Designing a minibinder against a bacterial DNA repair protein

The target is a bacterial DNA repair protein, or one domain of it: MKKEMIKNNVTKIHEVGIVYKRKLFDEMITIKSSRDIDTFLRKTIDLEIVDLKEVFWVILLNNSHKILGLSEIGVGDAKGVIVNTIEIFQLAIKTNATSIVICHNHPSGKLVASRQDKSITQKIKQAAELFSIKLLDHIIITSEHYYSFSDDMIL

The starting binder has this sequence: SPPTRIRLWKFSETGYAIVERNEEYVKATFPDGSIVRAEAEDFASRGDILLYMLRKLQEYEAELEAQQ

Structure prediction before any mutation:
Amino acid sequence: MKKEMIKNNVTKIHEVGIVYKRKLFDEMITIKSSRDIDTFLRKTIDLEIVDLKEVFWVILLNNSHKILGLSEIGVGDAKGVIVNTIEIFQLAIKTNATSIVICHNHPSGKLVASRQDKSITQKIKQAAELFSIKLLDHIIITSEHYYSFSDDMIL
Amino acid sequence: SPPTRIRLWKFSETGYAIVERNEEYVKATFPDGSIVRAEAEDFASRGDILLYMLRKLQEYEAELEAQQ
């Protein structure tokens, strides 16, 4: 009997699993900058939700910074989202990820990292270090712009 | 002999746990002196033992926050 994670370029689902299908190595998307992360997110997620509710994602990457997968790890309302950090590392173990990027949107359109955003970033960074996984960035998106913790040197 | 890695796990403003890790075990010593120790032989994989320890660290942090 087989139980398989959904591993294709299917539209977003709220189930635990990997939404973005891993491609052949030479065809995989490589992240070299925060702009690459923003571009990937906007091509992959449902942009209609960006103004409606707060969603938190994790991007899983290999040693070459090629994307292994994207998963939703928290969904909330316009006031915020609760993130299960255990799920991040379960996914990282399943995919053999060595690096991660965390991402979320602000339905309000504000590109300002809140105190809570900074706190969760540090908690996830500390947890990643326990697993010998590097947190490469935290990206906040709005409908038209993005903010990178790494670019702002607060990661 | 397995090398032991030592890390500090920082709780917000209430101190840190000392996390020791090698091929045989992962152990956390908490600010109140309590100890959680996980033996590698009791877990199916390295990932599982680290997930177990992450849960224990988070449980302790949640208890500290509830006391405030």

All structures and changes in binding described here are computed predictions, not measurements.

Problem, round 1. What does Gly47Ala + Leu50Lys, both in the binder's helix, do to the starting design?

Solution. The modelled interaction gets much weaker, and the variant cannot be placed reliably. In the parent sequence, Gly47 only grazes target Ile93 and Phe131, while Leu50 rests against target Leu130 and Phe131. A charge beside these nonpolar side chains may be costly, but the substitutions are not tested separately.

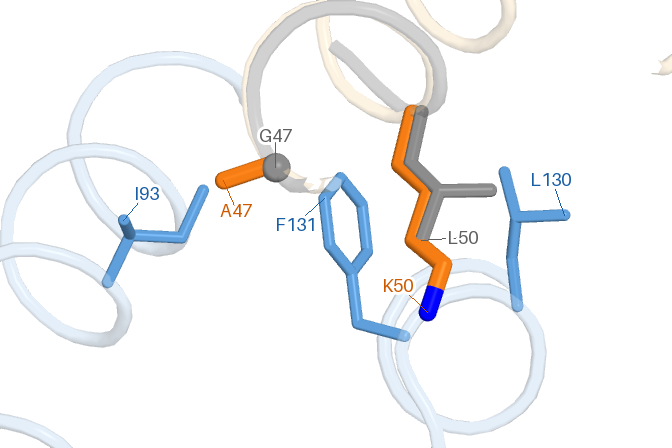
Gly47Ala + Leu50Lys on the earlier pose near Ile93, Leu130 and Phe131, with old side chains gray, new ones orange and target residues blue. Throughout, dashed lines are the polar contacts of just the one model drawn; the text counts only contacts that most of the models share.

Problem, round 2. How does the starting design fare with Leu8Arg, in its first strand, + Leu50Lys?

Solution. It falls far behind in the prediction, again with an uncertain binding position. Binder Leu8 has only a glancing contact with target Gln126 to lose. Both variants so far share Lys50, which makes it the likelier cause in this parent sequence.

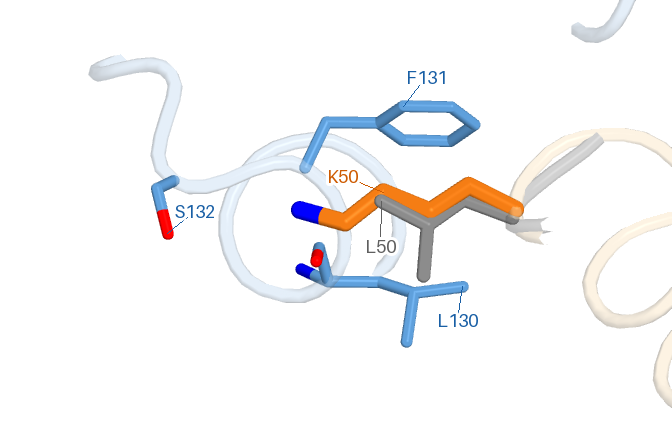
Leu50Lys on the earlier pose, beside target Leu130, Phe131 and Ser132.

Problem, round 3. What follows from Arg21Ile, in the second strand, + Gly47Ala?

Solution. The pair is predicted to be harmless but no help, and is not kept. Ile21 cannot make arginine's hydrogen bond to the backbone of target Leu130, and binder Leu50 loses touch with that residue. In apparent compensation, Ala47 sets its methyl group against target Ile93, binder Arg7 meets Leu130, and binder Arg5 hydrogen-bonds to the backbone of target Glu129 and Leu130.

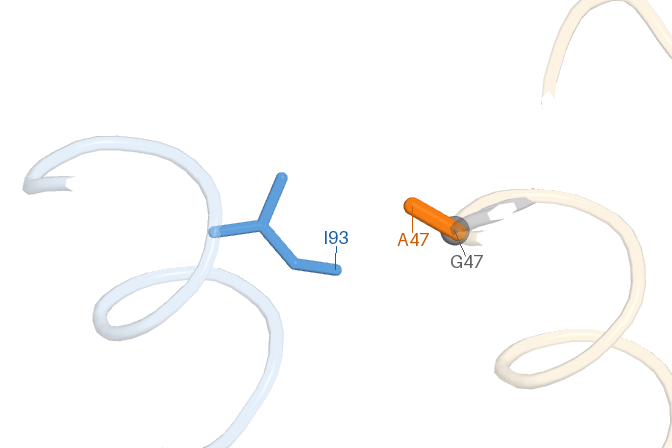
Gly47Ala beside target Ile93, with the old binder laid onto the new pose.

Problem, round 4. How does Glu13Asp, in a loop, + Gln58Met, in the helix, compare?

Solution. The modelled interaction gets stronger, and this variant becomes the parent sequence. Binder Gln58 hydrogen-bonds to target Thr85, whereas Met58 lies against both Thr85 and Ile86. Covering nonpolar surface plausibly repays the lost bond. Neither residue at position 13 makes lasting contact with the target, so methionine is the likelier contributor, though it is not tested alone.

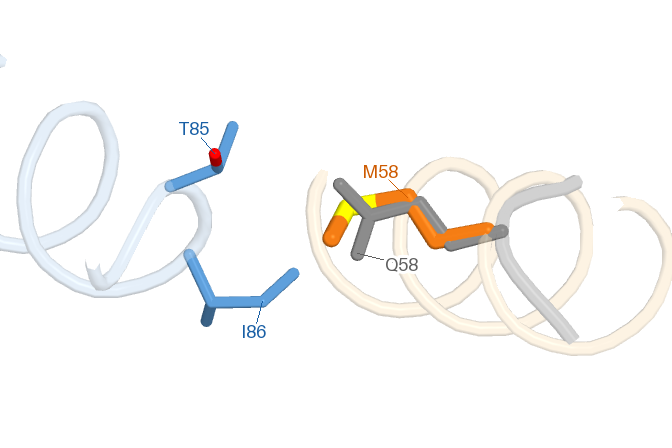
Gln58Met with target Thr85 and Ile86.

Problem, round 5. What is the effect of Trp9Tyr, in the first strand, + Leu54Met, in the helix?

Solution. The variant is far inferior by the score. Binder Trp9 covers target Gln126 and Ala127, but the smaller tyrosine reaches only Gln126. Met54 keeps leucine's contacts with target Ile86, Ala127 and Phe131 and trades Phe89 for Leu130, which binder Leu50 no longer touches. Both substitutions preserve the general chemistry, so shape may matter here.

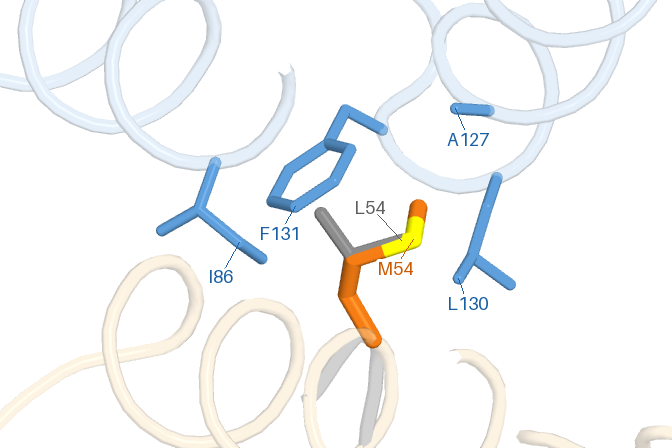
Leu54Met among target Ile86, Ala127, Leu130 and Phe131, with the old binder laid onto the new pose.

Problem, round 6. What happens when the helix takes Arg55Pro + Leu57Phe?

Solution. This is predicted to be very harmful, and no trustworthy complex emerges. In the parent sequence, Arg55 leans on target Ile86 and Leu57 just brushes target Leu130. Proline lacks the backbone NH that a helix uses for hydrogen bonding and may distort the binding face. The bulkier Phe57 could also contribute.

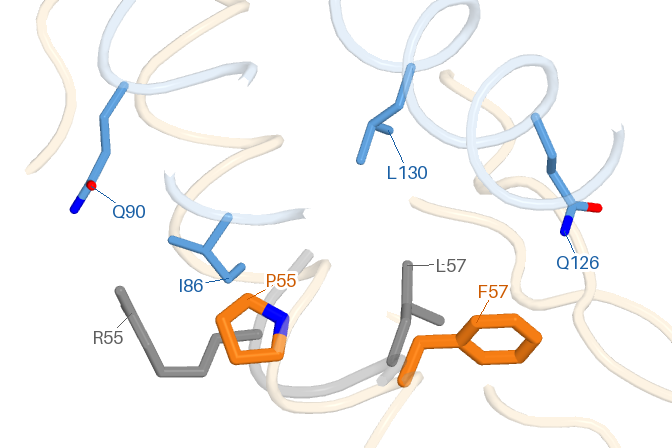
Arg55Pro + Leu57Phe on the earlier pose, near target Ile86, Gln90, Gln126 and Leu130.

Problem, round 7. Where does Leu51Glu + Glu61Pro, also in the helix, leave the design?

Solution. It ends up far behind in the prediction, with its placement in doubt. Binder Leu51 nestles among target Phe89, Gln90, Ile93 and Phe131, a mostly nonpolar site ill suited to a carboxylate. Binder Glu61 hardly reaches target Lys123, but proline there may disrupt the helix. Either could explain the loss.

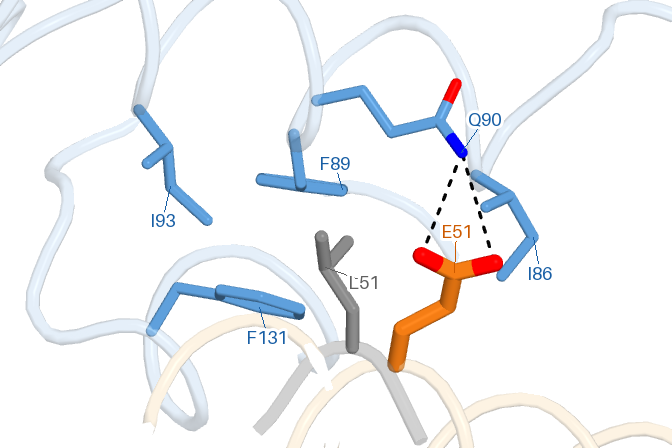
Leu51Glu among target Ile86, Phe89, Gln90, Ile93 and Phe131.

Problem, round 8. What does Arg21Gly + Leu51Met do?

Solution. The modelled interaction stays about the same, and the parent sequence is retained. Met51 occupies much the same site as leucine, exchanging target Ile93 for Ile86, while binder Leu54 loses target Ala127. Gly21 gives up the hydrogen bond to target Leu130. As in round 3, that bond appears dispensable.

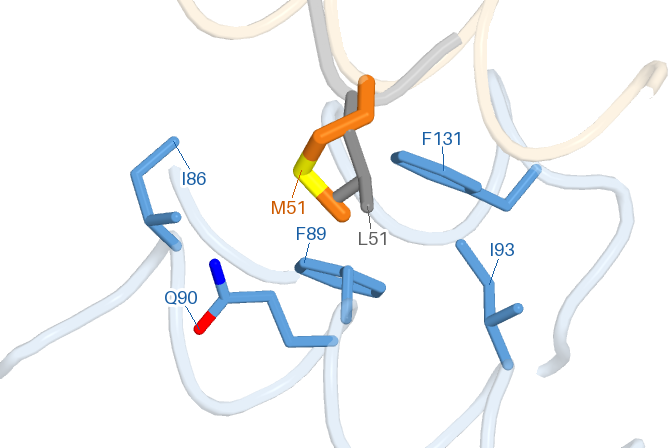
Leu51Met among target Ile86, Phe89, Gln90, Ile93 and Phe131.

Problem, round 9. How does the first strand respond to Trp9Tyr + Lys10Gly?

Solution. Predicted binding gets much weaker. The backbone hydrogen bond to target Gln126 passes from binder position 10 to Tyr9, and tryptophan's side-chain contacts disappear. Binder Leu8 now meets Gln126 and binder Phe11 meets target Ala127, suggesting that the strand has shifted. Tyr9 has now appeared in two poor variants, although glycine may also loosen the strand.

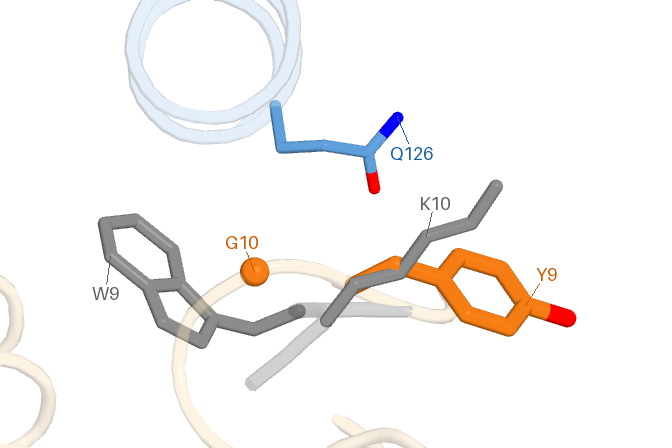
Trp9Tyr + Lys10Gly near target Gln126, with the old binder laid onto the new pose.

Problem, round 10. What comes of Leu54Lys + Arg55Lys in the helix?

Solution. By the score it is greatly inferior, and the model finds no dependable docking position. Binder Leu54 sits among target Ile86, Phe89, Ala127 and Phe131, where burying a charge is probably expensive. Lys55 preserves arginine's charge but may not reproduce its fit against Ile86.

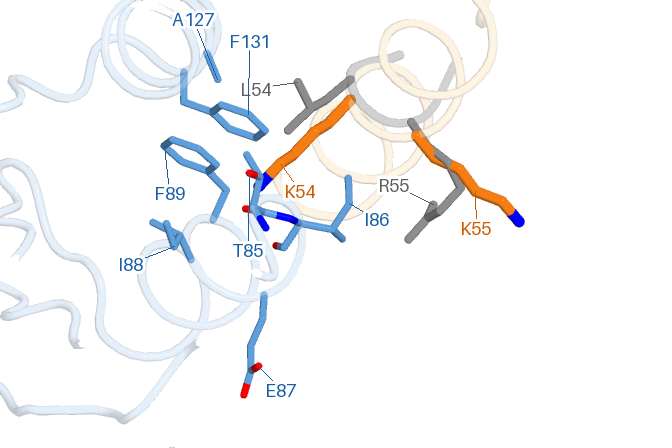
Leu54Lys + Arg55Lys on the earlier pose, near target Ile86, Phe89, Ala127 and Phe131.

Problem, round 11. How does Val19Trp, in the second strand, + Arg55Leu perform?

Solution. The prediction puts it far behind. Binder Trp19 presses against target Leu130, which valine only skims, but binder Leu50 loses that contact, perhaps crowded out by the large ring. Leu55 scarcely reaches target Ile86. Though more hydrophobic, it appears to fit this spot less well than the longer arginine.

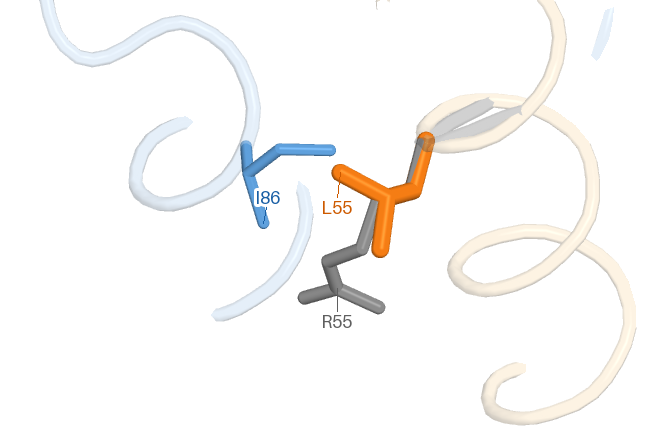
Arg55Leu beside target Ile86, with the old binder laid onto the new pose.

Problem, round 12. What is the result of Lys10Leu + Leu57Phe?

Solution. The pair is predicted to be very harmful. Neither new residue keeps hold of the target, and the backbone hydrogen bond from position 10 to target Gln126 is gone. Binder Trp9 leaves target Gln126 and Ala127, and Met58 leaves target Thr85. New contacts from binder Phe11 to target Lys123 and binder Arg21 to target Ser132 apparently cannot compensate. Leucine can make the same backbone bond as lysine, so the cause is probably an indirect shift.

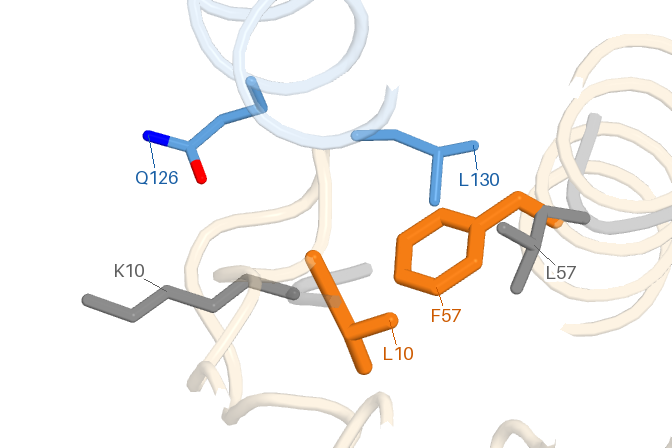
Lys10Leu + Leu57Phe with target Gln126 and Leu130.

Problem, round 13. What does Arg55Met + Met58Asn do on the helix?

Solution. The modelled interaction weakens sharply. Asn58 hydrogen-bonds to target Thr85, as the original glutamine did, but lacks methionine's contact with target Ile86. Met55 makes only marginal contact with Ile86 too. Together with round 4, this suggests that covering Ile86 is worth more than bonding to Thr85.

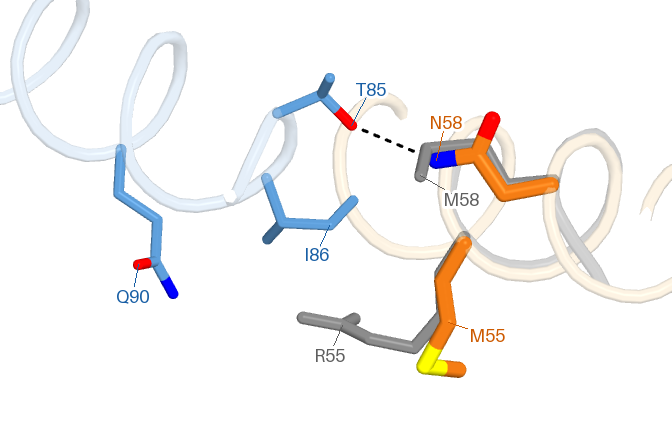
Arg55Met + Met58Asn with target Thr85, Ile86 and Gln90.

Problem, round 14. How does Arg5Gln, in the first strand, + Leu50Asn compare?

Solution. It comes out behind in the prediction, though less severely than the previous variant. The polar Asn50 still touches target Phe131 but loses Leu130, and Gln5 gives up arginine's faint contact with target Ser132. Reduced cover of Leu130 is a plausible cause.

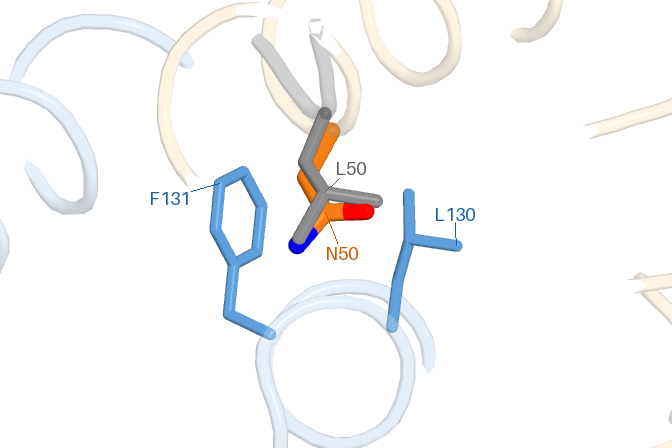
Leu50Asn beside target Leu130 and Phe131.

Problem, round 15. What happens to the strands with Arg7Leu + Arg21Glu?

Solution. The variant is superior by the score and becomes the parent sequence. Binder Arg7, which forms a salt bridge with target Glu129 in the starting design, hardly touches it in the round 4 design. Leu7 instead makes nonpolar contact with target Leu130. Glu21 drops the hydrogen bond to the Leu130 backbone, while binder Arg5 bonds to the backbone of both Glu129 and Leu130. Arg5 does this in round 3 without a net gain, so Leu7 may be the difference, though Glu21 could share the credit.

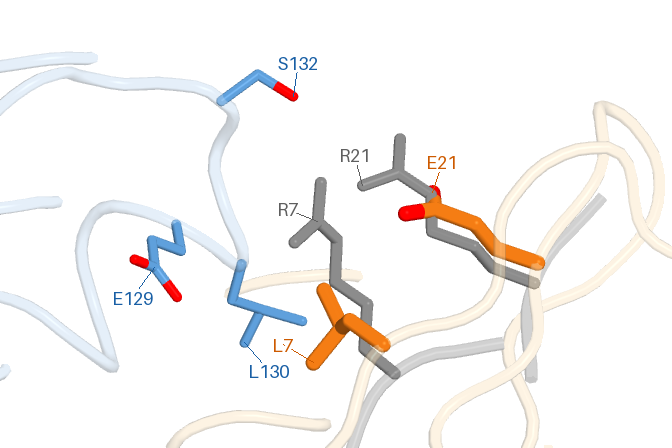
Arg7Leu + Arg21Glu with target Glu129, Leu130 and Ser132.

Problem, round 16. What is the effect of Leu51Met + Leu54Ile?

Solution. Modelled binding becomes far weaker. Met51 again trades target Ile93 for Ile86. Ile54 keeps target Ile86 and Phe131 and adds Ala127 and Leu130, and binder Arg5 gains a hydrogen bond to target Ser132. These contacts do not explain the drop. Met51 is tolerated in round 8, in a different background, so suspicion falls on isoleucine, whose branching near the backbone suits a helix less well.

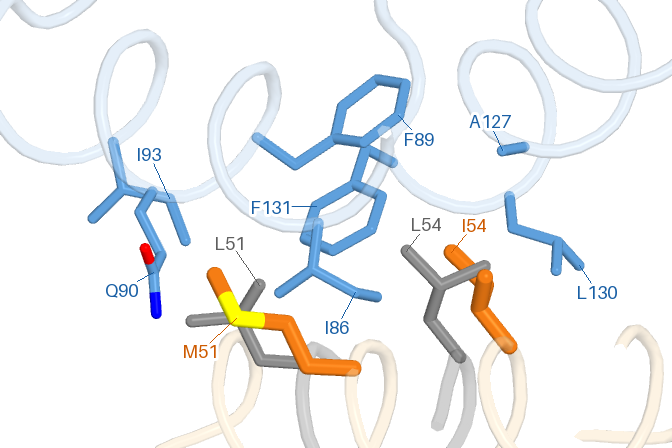
Leu51Met + Leu54Ile among target Ile86, Phe89, Ile93, Ala127, Leu130 and Phe131.

Problem, round 17. How does the present parent sequence respond to Leu8Arg + Leu50Lys?

Solution. The pair is predicted to be harmless, but brings no gain and is not kept. Arg8, like leucine, only grazes target Gln126. Lys50 lays its hydrocarbon stem against target Leu130 and Phe131 and hydrogen-bonds to the Leu130 backbone. The same pair is very harmful in the round 2 prediction, so the substitutions adopted since then seem to make room for lysine or steady the interface around it.

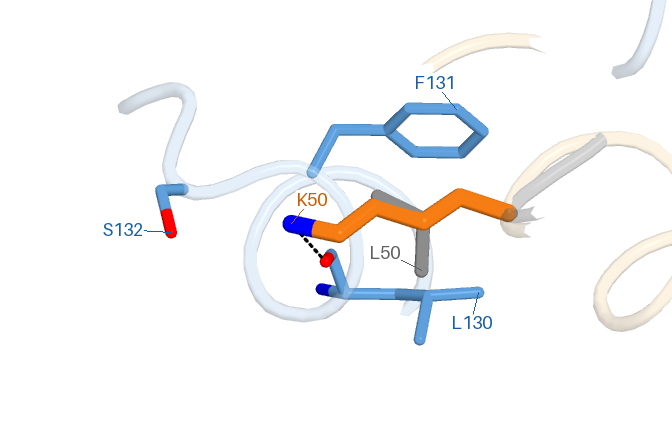
Leu50Lys beside target Leu130, Phe131 and Ser132, with the old binder laid onto the new pose.

The best design overall is the round 15 variant, carrying Arg7Leu + Glu13Asp + Arg21Glu + Gln58Met. It is far ahead of the start in the prediction, and its interface is modelled with confidence.

Its sequence is: SPPTRILLWKFSDTGYAIVEENEEYVKATFPDGSIVRAEAEDFASRGDILLYMLRKLMEYEAELEAQQ

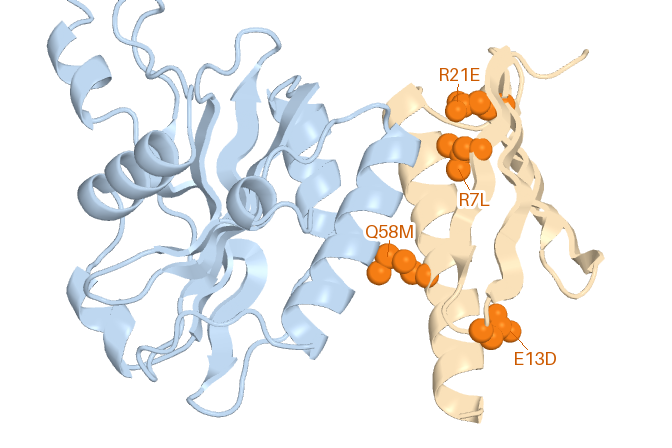
The whole final complex, with the target pale blue, the binder pale orange and side chains that differ from the start as orange spheres.

The predictions favor a binder that covers the target's nonpolar helical surface at Ile86, Phe89, Ile93, Leu130 and Phe131. On the binder's helix, that means leucine at 54, leucine or possibly methionine at 51, and the long side chains of Arg55 and Met58 over Ile86. Position 50 needs enough hydrocarbon to span Leu130 and Phe131, which leucine supplies and lysine matches only in the improved background.

On the first strand, the predictions favor Leu7 against target Leu130 and the large ring of Trp9 over target Gln126 and Ala127. Polar contacts complete the modelled interface: binder Arg5 bonds to the backbone of target Glu129 and Leu130, the Lys10 backbone bonds to target Gln126, and binder Glu65, never varied, forms a salt bridge with target Lys123. Arginine at binder position 21 appears unnecessary.

Since every substitution is tested in a pair, the cautions are inferences. The predictions disfavor charge at binder positions 51 and 54, even mild reshaping at 9 or 54, replacing Lys10 or Arg55, short polar residues at 50 or 58, added bulk at 19 or 57, and proline in the helix.